# Designing a minibinder against a bacterial cytochrome c

A single tyrosine, the only aromatic residue of the site, stands at one end of a helical surface on cytochrome c from a Gemmatimonadota bacterium. Our starting binder is a 65-residue miniprotein that lays two helices across this surface.

Target sequence: MAPIQSVAQEQEEEVPPAIEYRQSVMSAIAANRALLNAVIDDEVPYRNHLLAHAVSLNRLAVLAADIFPAGSGGDASRAKDEIWEDVEEFKAGLTAFQDASSELLESVYTGDLTAIQDAVGSVGSTCGGCHRPFRKPAN

Starting binder: VPPFDFEAAENAMRFLRKNLRIVRRLQEVFPPDDVANQALLAALRAQLEAELAAIEREYERERRR

Here is the predicted structure of the unmutated complex.
């Protein structure tokens, strides 16, 4: 037996795994938007990374539709109860995000930085459209 | 044991079909010697094709019930 003795683990109150996963997906979406903006704004020279970031964001938009199961709200969550109360409006927001992510992916084909910039802006607008009605303020 | 959501499946198939058309177009216009982006597009295409096929099978199975 070759046990690895860990330093004593203190029991901490943990965010439920489903909520933690959802927060991580949202963080990944935000990171991909930041990467796209940095390249588009010429803050960094990596124009050849645009496809990878657009693909990542498009795939994350698919995941976003799955990660709000009933009962996954509560005090540890930033999700408002309206997600599960105004289901059709919430679903429409997710569809808008997915559609915007597809338009962004397609815009990479053009090589036109202005068109890509507009598509990233549209993705951003769909994020705000969901967050205002369905996300609790950060603290 | 919720009932199968046909509308959600139809929306997913529409999304996947649209993205497959986009990816195929991107494969045609990106330089063939852009190895990294061509590999990314090929992998994405394969994933989307598998996802679409799976949803199409499930959709057809549920329609026949």
């Amino acid at each position: 037996m070759a046990p690895i003795q860990s330093v004593a683990q203190e029991q901490e109150e943990e965010v439920p795994p489903a909520i933690e996963y959802r927060q991580s997906v949202m963080s990944a979406i935000a990171a991909n938007r930041a990467l796209l903006n940095a390249v588009i704004d010429d803050e960094v020279p990596y124009r050849n990374h645009l496809l990878a970031h657009a693909v990542s964001l498009n795939r994350l938009a698919v995941l976003a539709a799955d990660i709000f199961p009933a009962g996954s709200g509560g005090d540890a969550s930033r999700a408002k109860d309206e997600i599960w109360e105004d289901v059709e409006e919430f679903k429409a927001g997710l569809t808008a995000f997915q559609d915007a992510s597809s338009e962004l992916l397609e815009s990479v084909y053009t090589g036109d930085l202005t068109a890509i910039q507009d598509a990233v802006g549209s993705v951003g607008s769909t994020c705000g459209g969901c967050h205002r009605p369905f996300r609790k303020p950060a603290n | 044991v919720p009932p199968f959501d046909f509308e959600a499946a139809e929306n997913a198939m529409r999304f996947l079909r649209k993205n497959l058309r986009i990816v195929r177009r991107l494969q045609e216009v990106f330089p063939p010697d852009d190895v990294a982006n061509q590999a990314l597009l090929a992998a994405l295409r394969a994933q989307l094709e598998a996802e679409l096929a799976a949803i199409e099978r499930e959709y057809e199975r549920e329609r026949r019930r």

All structures and effects on binding here come from computation, with no experiment behind them.

The binder's first helix runs from Phe15, against target Val62 and Gln98, to Val29, against that tyrosine, Tyr109. Its second helix covers target Leu51 and Val55 and reaches Arg59. Each mutant is made from, and compared with, the current lead, meaning the best design so far.

## Phe15 to His

Think of Phe15 to His as a neutral substitution for predicted binding. The smaller, more polar ring keeps target Gln98 and trades contact with Val62 for a hydrogen bond to Ser102. The exchange appears even, and Phe15 stays.

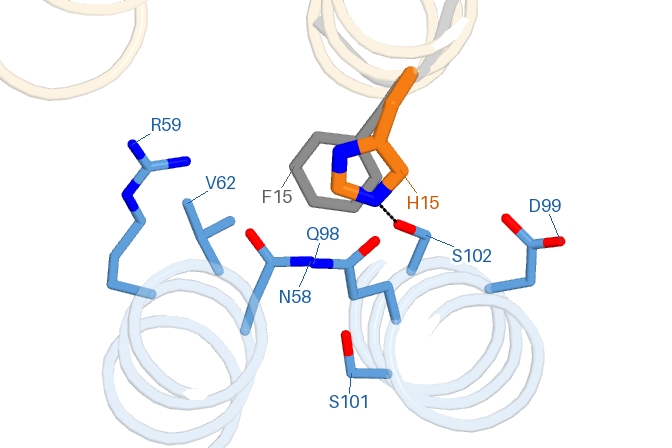
Phe15 to His near target Val62, Gln98 and Ser102, with the old side chain gray, the new one orange and target residues blue. Dashes in these pictures mark polar contacts in a single prediction; only those that persist from model to model count as bonds in the text.

## Leu44 to His

We evaluate Leu44 to His, in the second helix, and this mutant is predicted to bind far more strongly than the current lead. Histidine retains leucine's packing against target Val55 and Arg59, while also touching Asn58 and hydrogen bonding to it. Nearby, binder Gln47 gains a hydrogen bond to Arg59. A polar side chain seems to suit this partly polar patch, and His44 is carried forward.

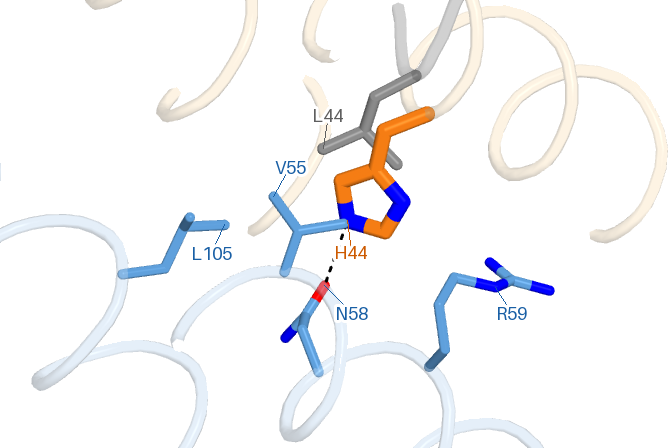
Leu44 to His beside target Val55, Asn58 and Arg59.

## Lys18 to Arg

Computed binding by the Lys18 to Arg mutant resembles that of the current lead. Both residues lie against target Ser102 and form a salt bridge with Glu103. Arginine also reaches Asp99, to no evident benefit, so Lys18 stays.

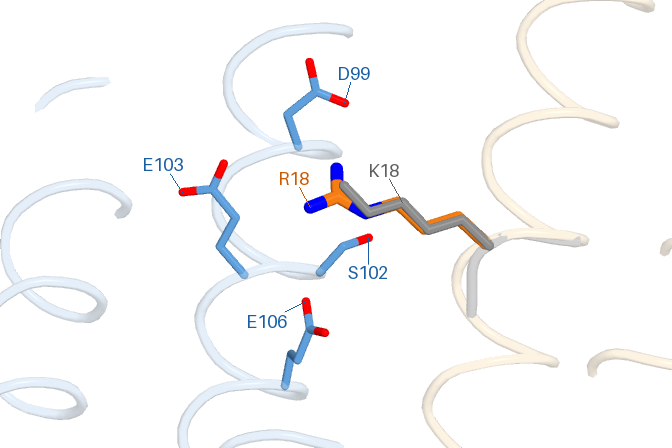
Lys18 to Arg near target Asp99, Ser102 and Glu103.

## Asn19 to Leu

Asn19 to Leu gives a predicted poorer binder than the current lead. Leucine packs against target Asn58 and Ser102 but cannot make asparagine's hydrogen bonds to them. Binder Lys18 gains a hydrogen bond to Ser102, while His44 loses its packing on Asn58 and Gln47 its hydrogen bond to Arg59. These neighboring losses may tip the balance, and Asn19 remains.

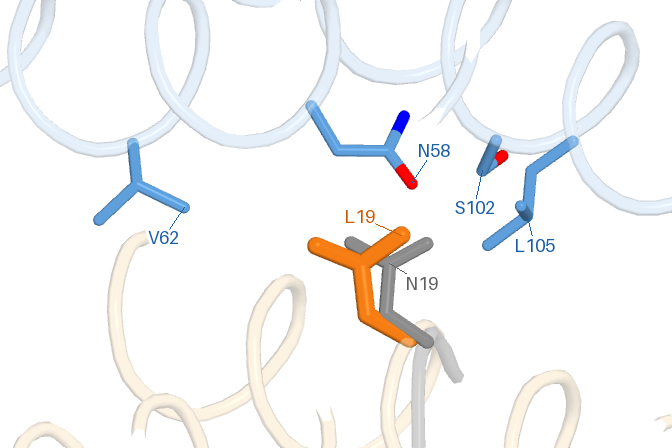
Asn19 to Leu between target Asn58 and Ser102.

## His44 to Glu

Our model estimates that His44 to Glu leaves binding about unchanged. Glutamate still touches target Val55 but gives up Asn58 for a salt bridge with Arg59, which binder Gln47 no longer contacts. Either polar partner apparently serves, and we keep His44.

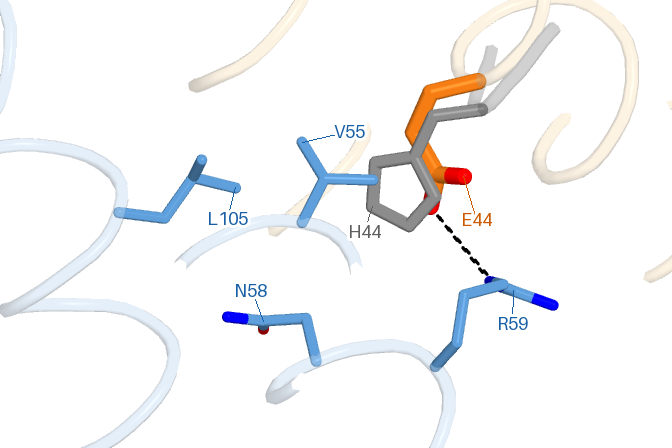
His44 to Glu beside target Val55, Asn58 and Arg59.

## Leu16 to Arg

Think of Leu16 to Arg, in the first helix, as a predicted upgrade to binding. Leucine only grazes target Val62, whereas the longer arginine rests against it. Binder Phe15 loses a contact with target Ala61, and Gln47 its hydrogen bond to Arg59, so the contacts explain the gain only partly. Arg16 joins the current lead.

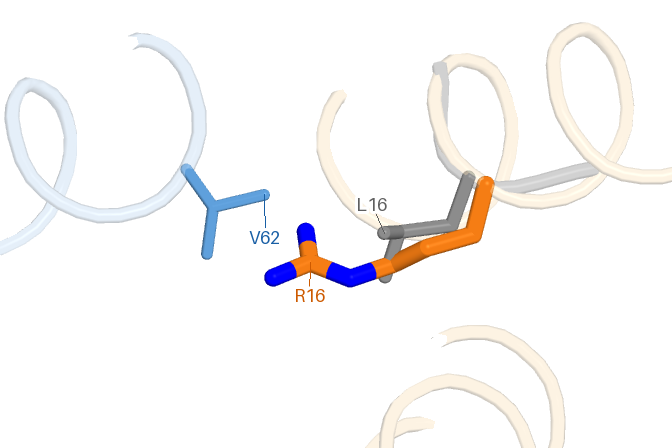
Leu16 to Arg next to target Val62.

## Lys18 to Arg, with Arg16 present

We evaluate Lys18 to Arg in this background, and expect it to bind about as strongly as the current lead. Here lysine only packs against target Ser102, and arginine adds salt bridges to Asp99 and Glu103. Extra ion pairs may be worth little when water competes for them. Lys18 stays.

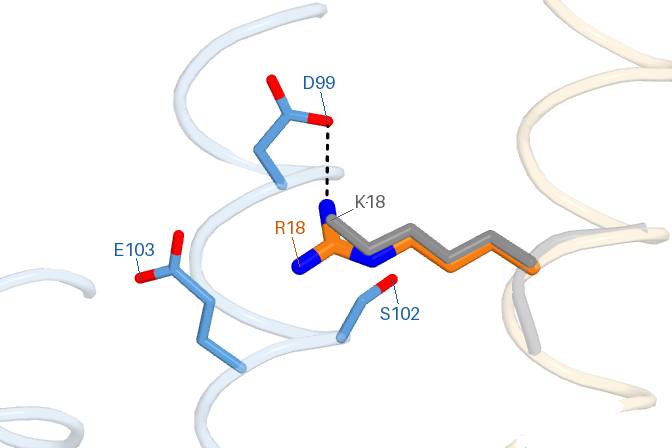
Lys18 to Arg facing target Asp99, Ser102 and Glu103.

## Glu51 to Met

Predicted binding by the Glu51 to Met mutant trails far behind that of the current lead. Binder Glu51, in the second helix, forms a salt bridge with target Arg59. Methionine instead packs against Val62, which binder Arg16 stops touching. Binder His44 and Gln47 gain hydrogen bonds to Arg59, but these apparently cannot replace a countercharge. Glu51 is retained.

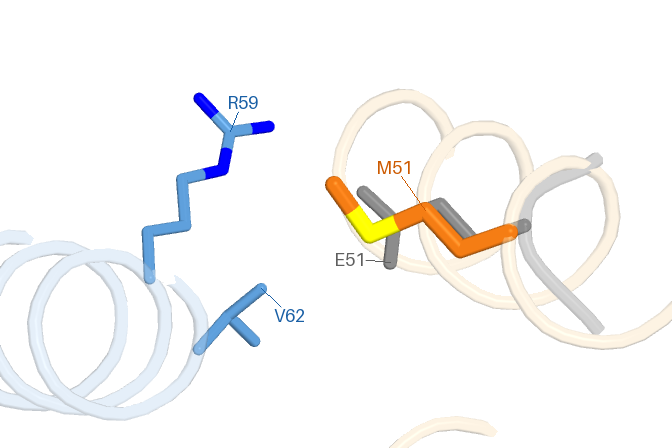
Binder Glu51 to Met near target Arg59 and Val62.

## Lys18 to Met

Lys18 to Met is, by prediction, likely a poorer binder than the current lead. Packing against target Ser102 survives, and binder Arg14 even gains a salt bridge with Asp99. Since lysine and arginine both serve at position 18, we infer that positive charge helps beside this acidic stretch. Lys18 remains.

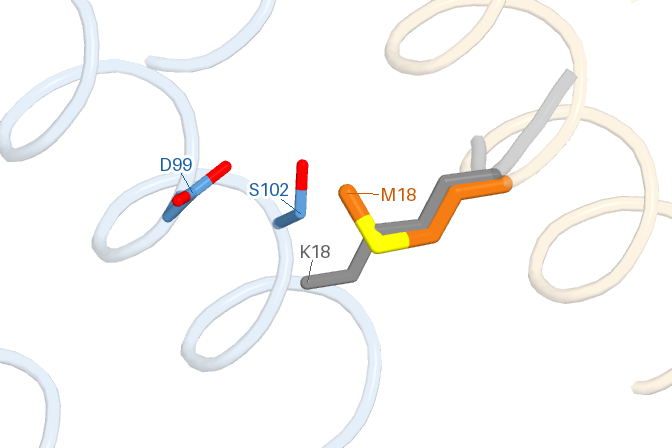
Lys18 to Met near target Asp99 and Ser102.

## Ala8 to Arg

Our model estimates that Ala8 to Arg makes little difference to binding. Alanine has no lasting contact with the target, while arginine touches Asp66 and hydrogen bonds to the target backbone at Ala65 and Asp66. Pinning down a flexible side chain at the rim may cost what it gains. Ala8 stays.

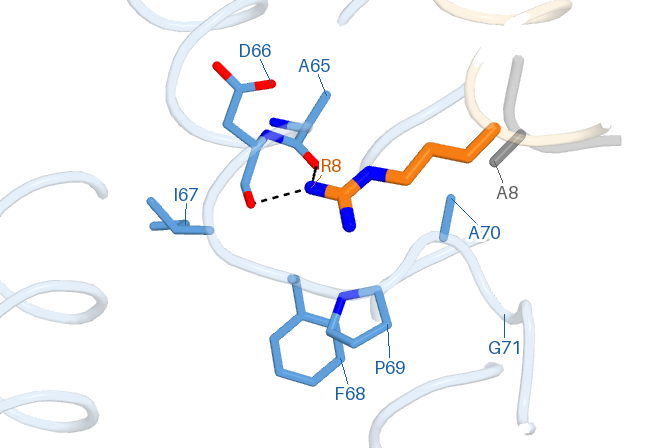
Ala8 to Arg near target Ala65 and Asp66.

## Phe30 to Asp

Think of Phe30 to Asp as neutral for computed binding. This loop phenylalanine packs against target Leu51 and Tyr109, while aspartate makes no stable contact. Binder Pro31 moves onto Tyr109 as Val29 leaves it, so the loop may compensate. Phe30 is kept, though it looks dispensable.

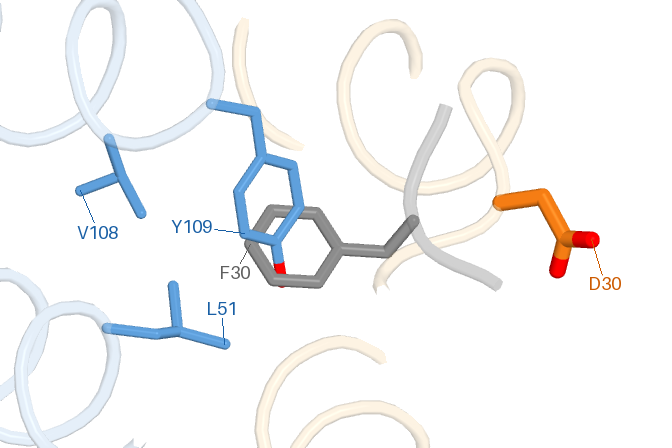
Phe30 to Asp near target Leu51, Val108 and Tyr109.

## Asn19 to Leu, with Arg16 present

We evaluate Asn19 to Leu in this background, and it is predicted to bind more strongly than the current lead. Packing again replaces the hydrogen bonds to target Asn58 and Ser102, and binder Lys18 again bonds to Ser102. This time binder His44 keeps its hold on Asn58, though it loses Arg59. Binder Asn11 also gains a hydrogen bond to target Gln98, and Phe15 regains Ala61.

The two backgrounds differ only at position 16, so leucine's value seems to depend on how its neighbors settle. Leu19 is carried forward.

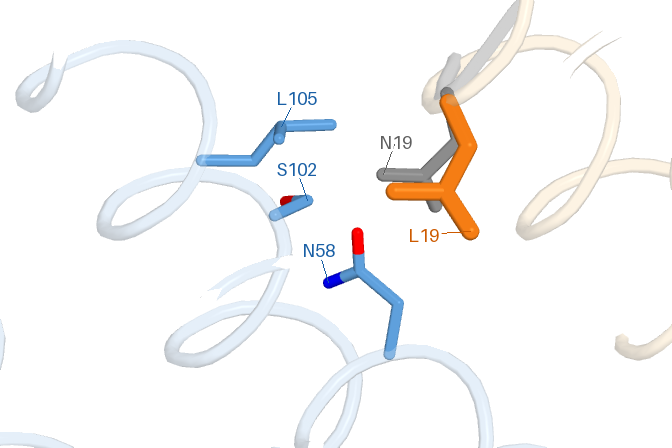
Asn19 to Leu near target Asn58, Ser102 and Leu105.

## Leu41 to Glu

Modelled binding by the Leu41 to Glu mutant falls far short of the current lead's. Leucine, in the second helix, packs against target Leu51, whereas glutamate touches Tyr109 instead. Binder Leu26, Val29 and Phe30 lose their contacts with target Leu105, Tyr109 and Leu51, respectively. A charge probably disrupts this hydrophobic cluster, and Leu41 stays.

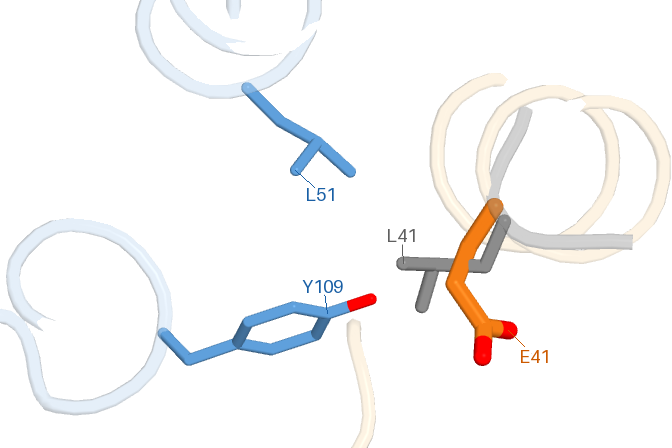
Leu41 to Glu near target Leu51 and Tyr109.

## Phe15 to Met

Phe15 to Met yields a predicted binder much poorer than the current lead. Methionine keeps target Gln98 but leaves Ala61 and Val62 for Asp99. Binder Asn11 loses its bond to Gln98, and Arg16 its contact with Val62. Histidine was tolerated in the starting design, so a flat ring may be what matters. Phe15 is retained.

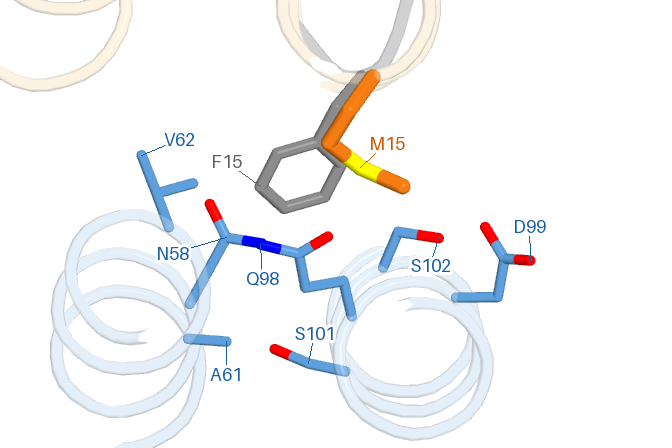
Phe15 to Met among target Ala61, Val62, Gln98 and Asp99.

## Arg16 to Glu

Our model estimates that Arg16 to Glu diminishes binding. Both side chains pack against target Val62, so the contacts do not explain the difference. Charge may contribute, since the target is acidic overall. Arg16 stays.

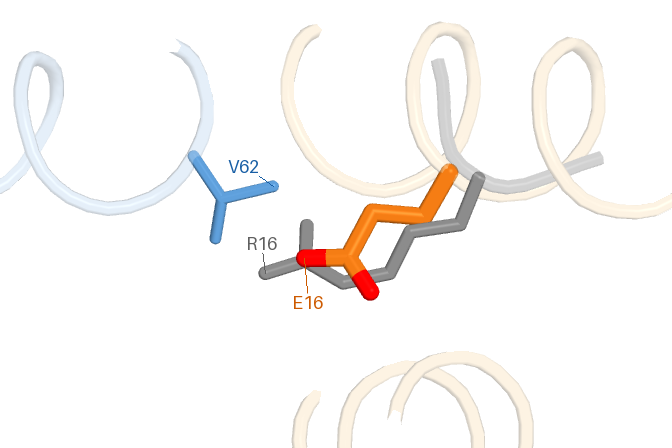
Arg16 to Glu next to target Val62.

## Ala8 to Arg, with Leu19 present

Think of Ala8 to Arg here as neutral for predicted binding. Arginine reaches the backbone of target Ala65, which alanine cannot, but binder Asn11 loses its hydrogen bond to Gln98. The rim again seems to offer little, and Ala8 remains.

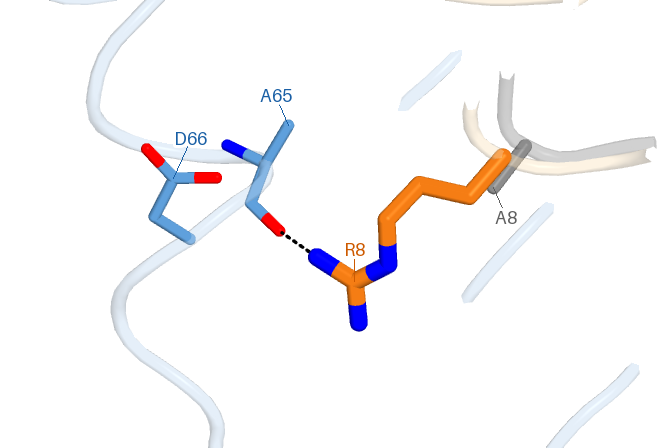
Ala8 to Arg beside target Ala65 and Asp66.

## Leu41 to Phe

We evaluate Leu41 to Phe, and this mutant is predicted to bind more weakly than the current lead. The ring still touches target Leu51, but binder Asn37 no longer does. Shape apparently matters here as well as hydrophobicity, and we keep Leu41.

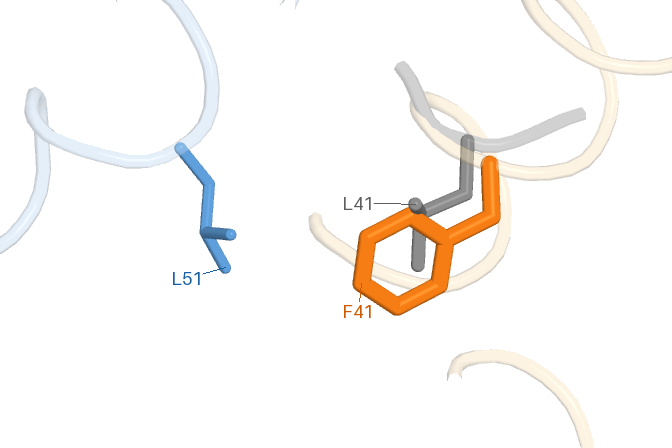
Leu41 to Phe against target Leu51.

## The resulting design

The best design combines Leu16 to Arg, Asn19 to Leu and Leu44 to His. It is predicted to bind far better than the start, with a confidently modelled interface.

Final binder: VPPFDFEAAENAMRFRRKLLRIVRRLQEVFPPDDVANQALLAAHRAQLEAELAAIEREYERERRR

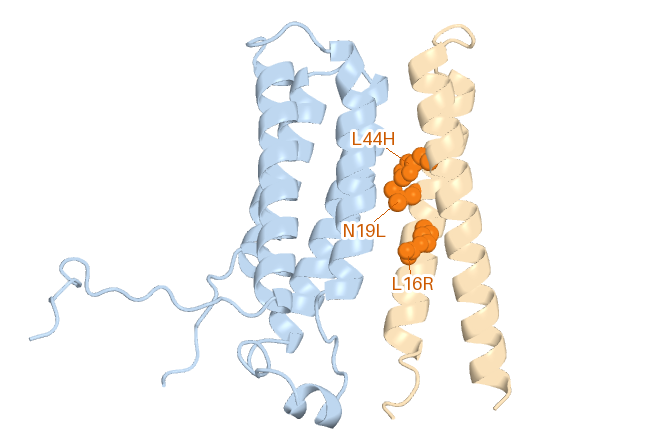
The final complex, with the target pale blue, the binder pale orange and the side chains that differ from the start as orange spheres.

## What this target wants

The predictions favor hydrophobic cover over target Leu51, Val55, Leu105 and Tyr109. Binder Leu41 suits its place better than a charged or bulkier residue. Binder Ile22, Leu26, Val29 and Leu40 also supply this cover, though they are untested.

Around target Asn58 and Arg59, the predictions favor glutamate at binder position 51 and a polar partner, histidine or glutamate, at 44. Along the first helix, they favor a ring at 15, arginine at 16 and a positive charge at 18. Leucine at 19 is favored only with Arg16 present.

They argue against methionine at binder positions 15, 18 and 51, and against glutamate at 16 and 41. Adding rim contacts at position 8, or removing the loop's ring at 30, makes little predicted difference.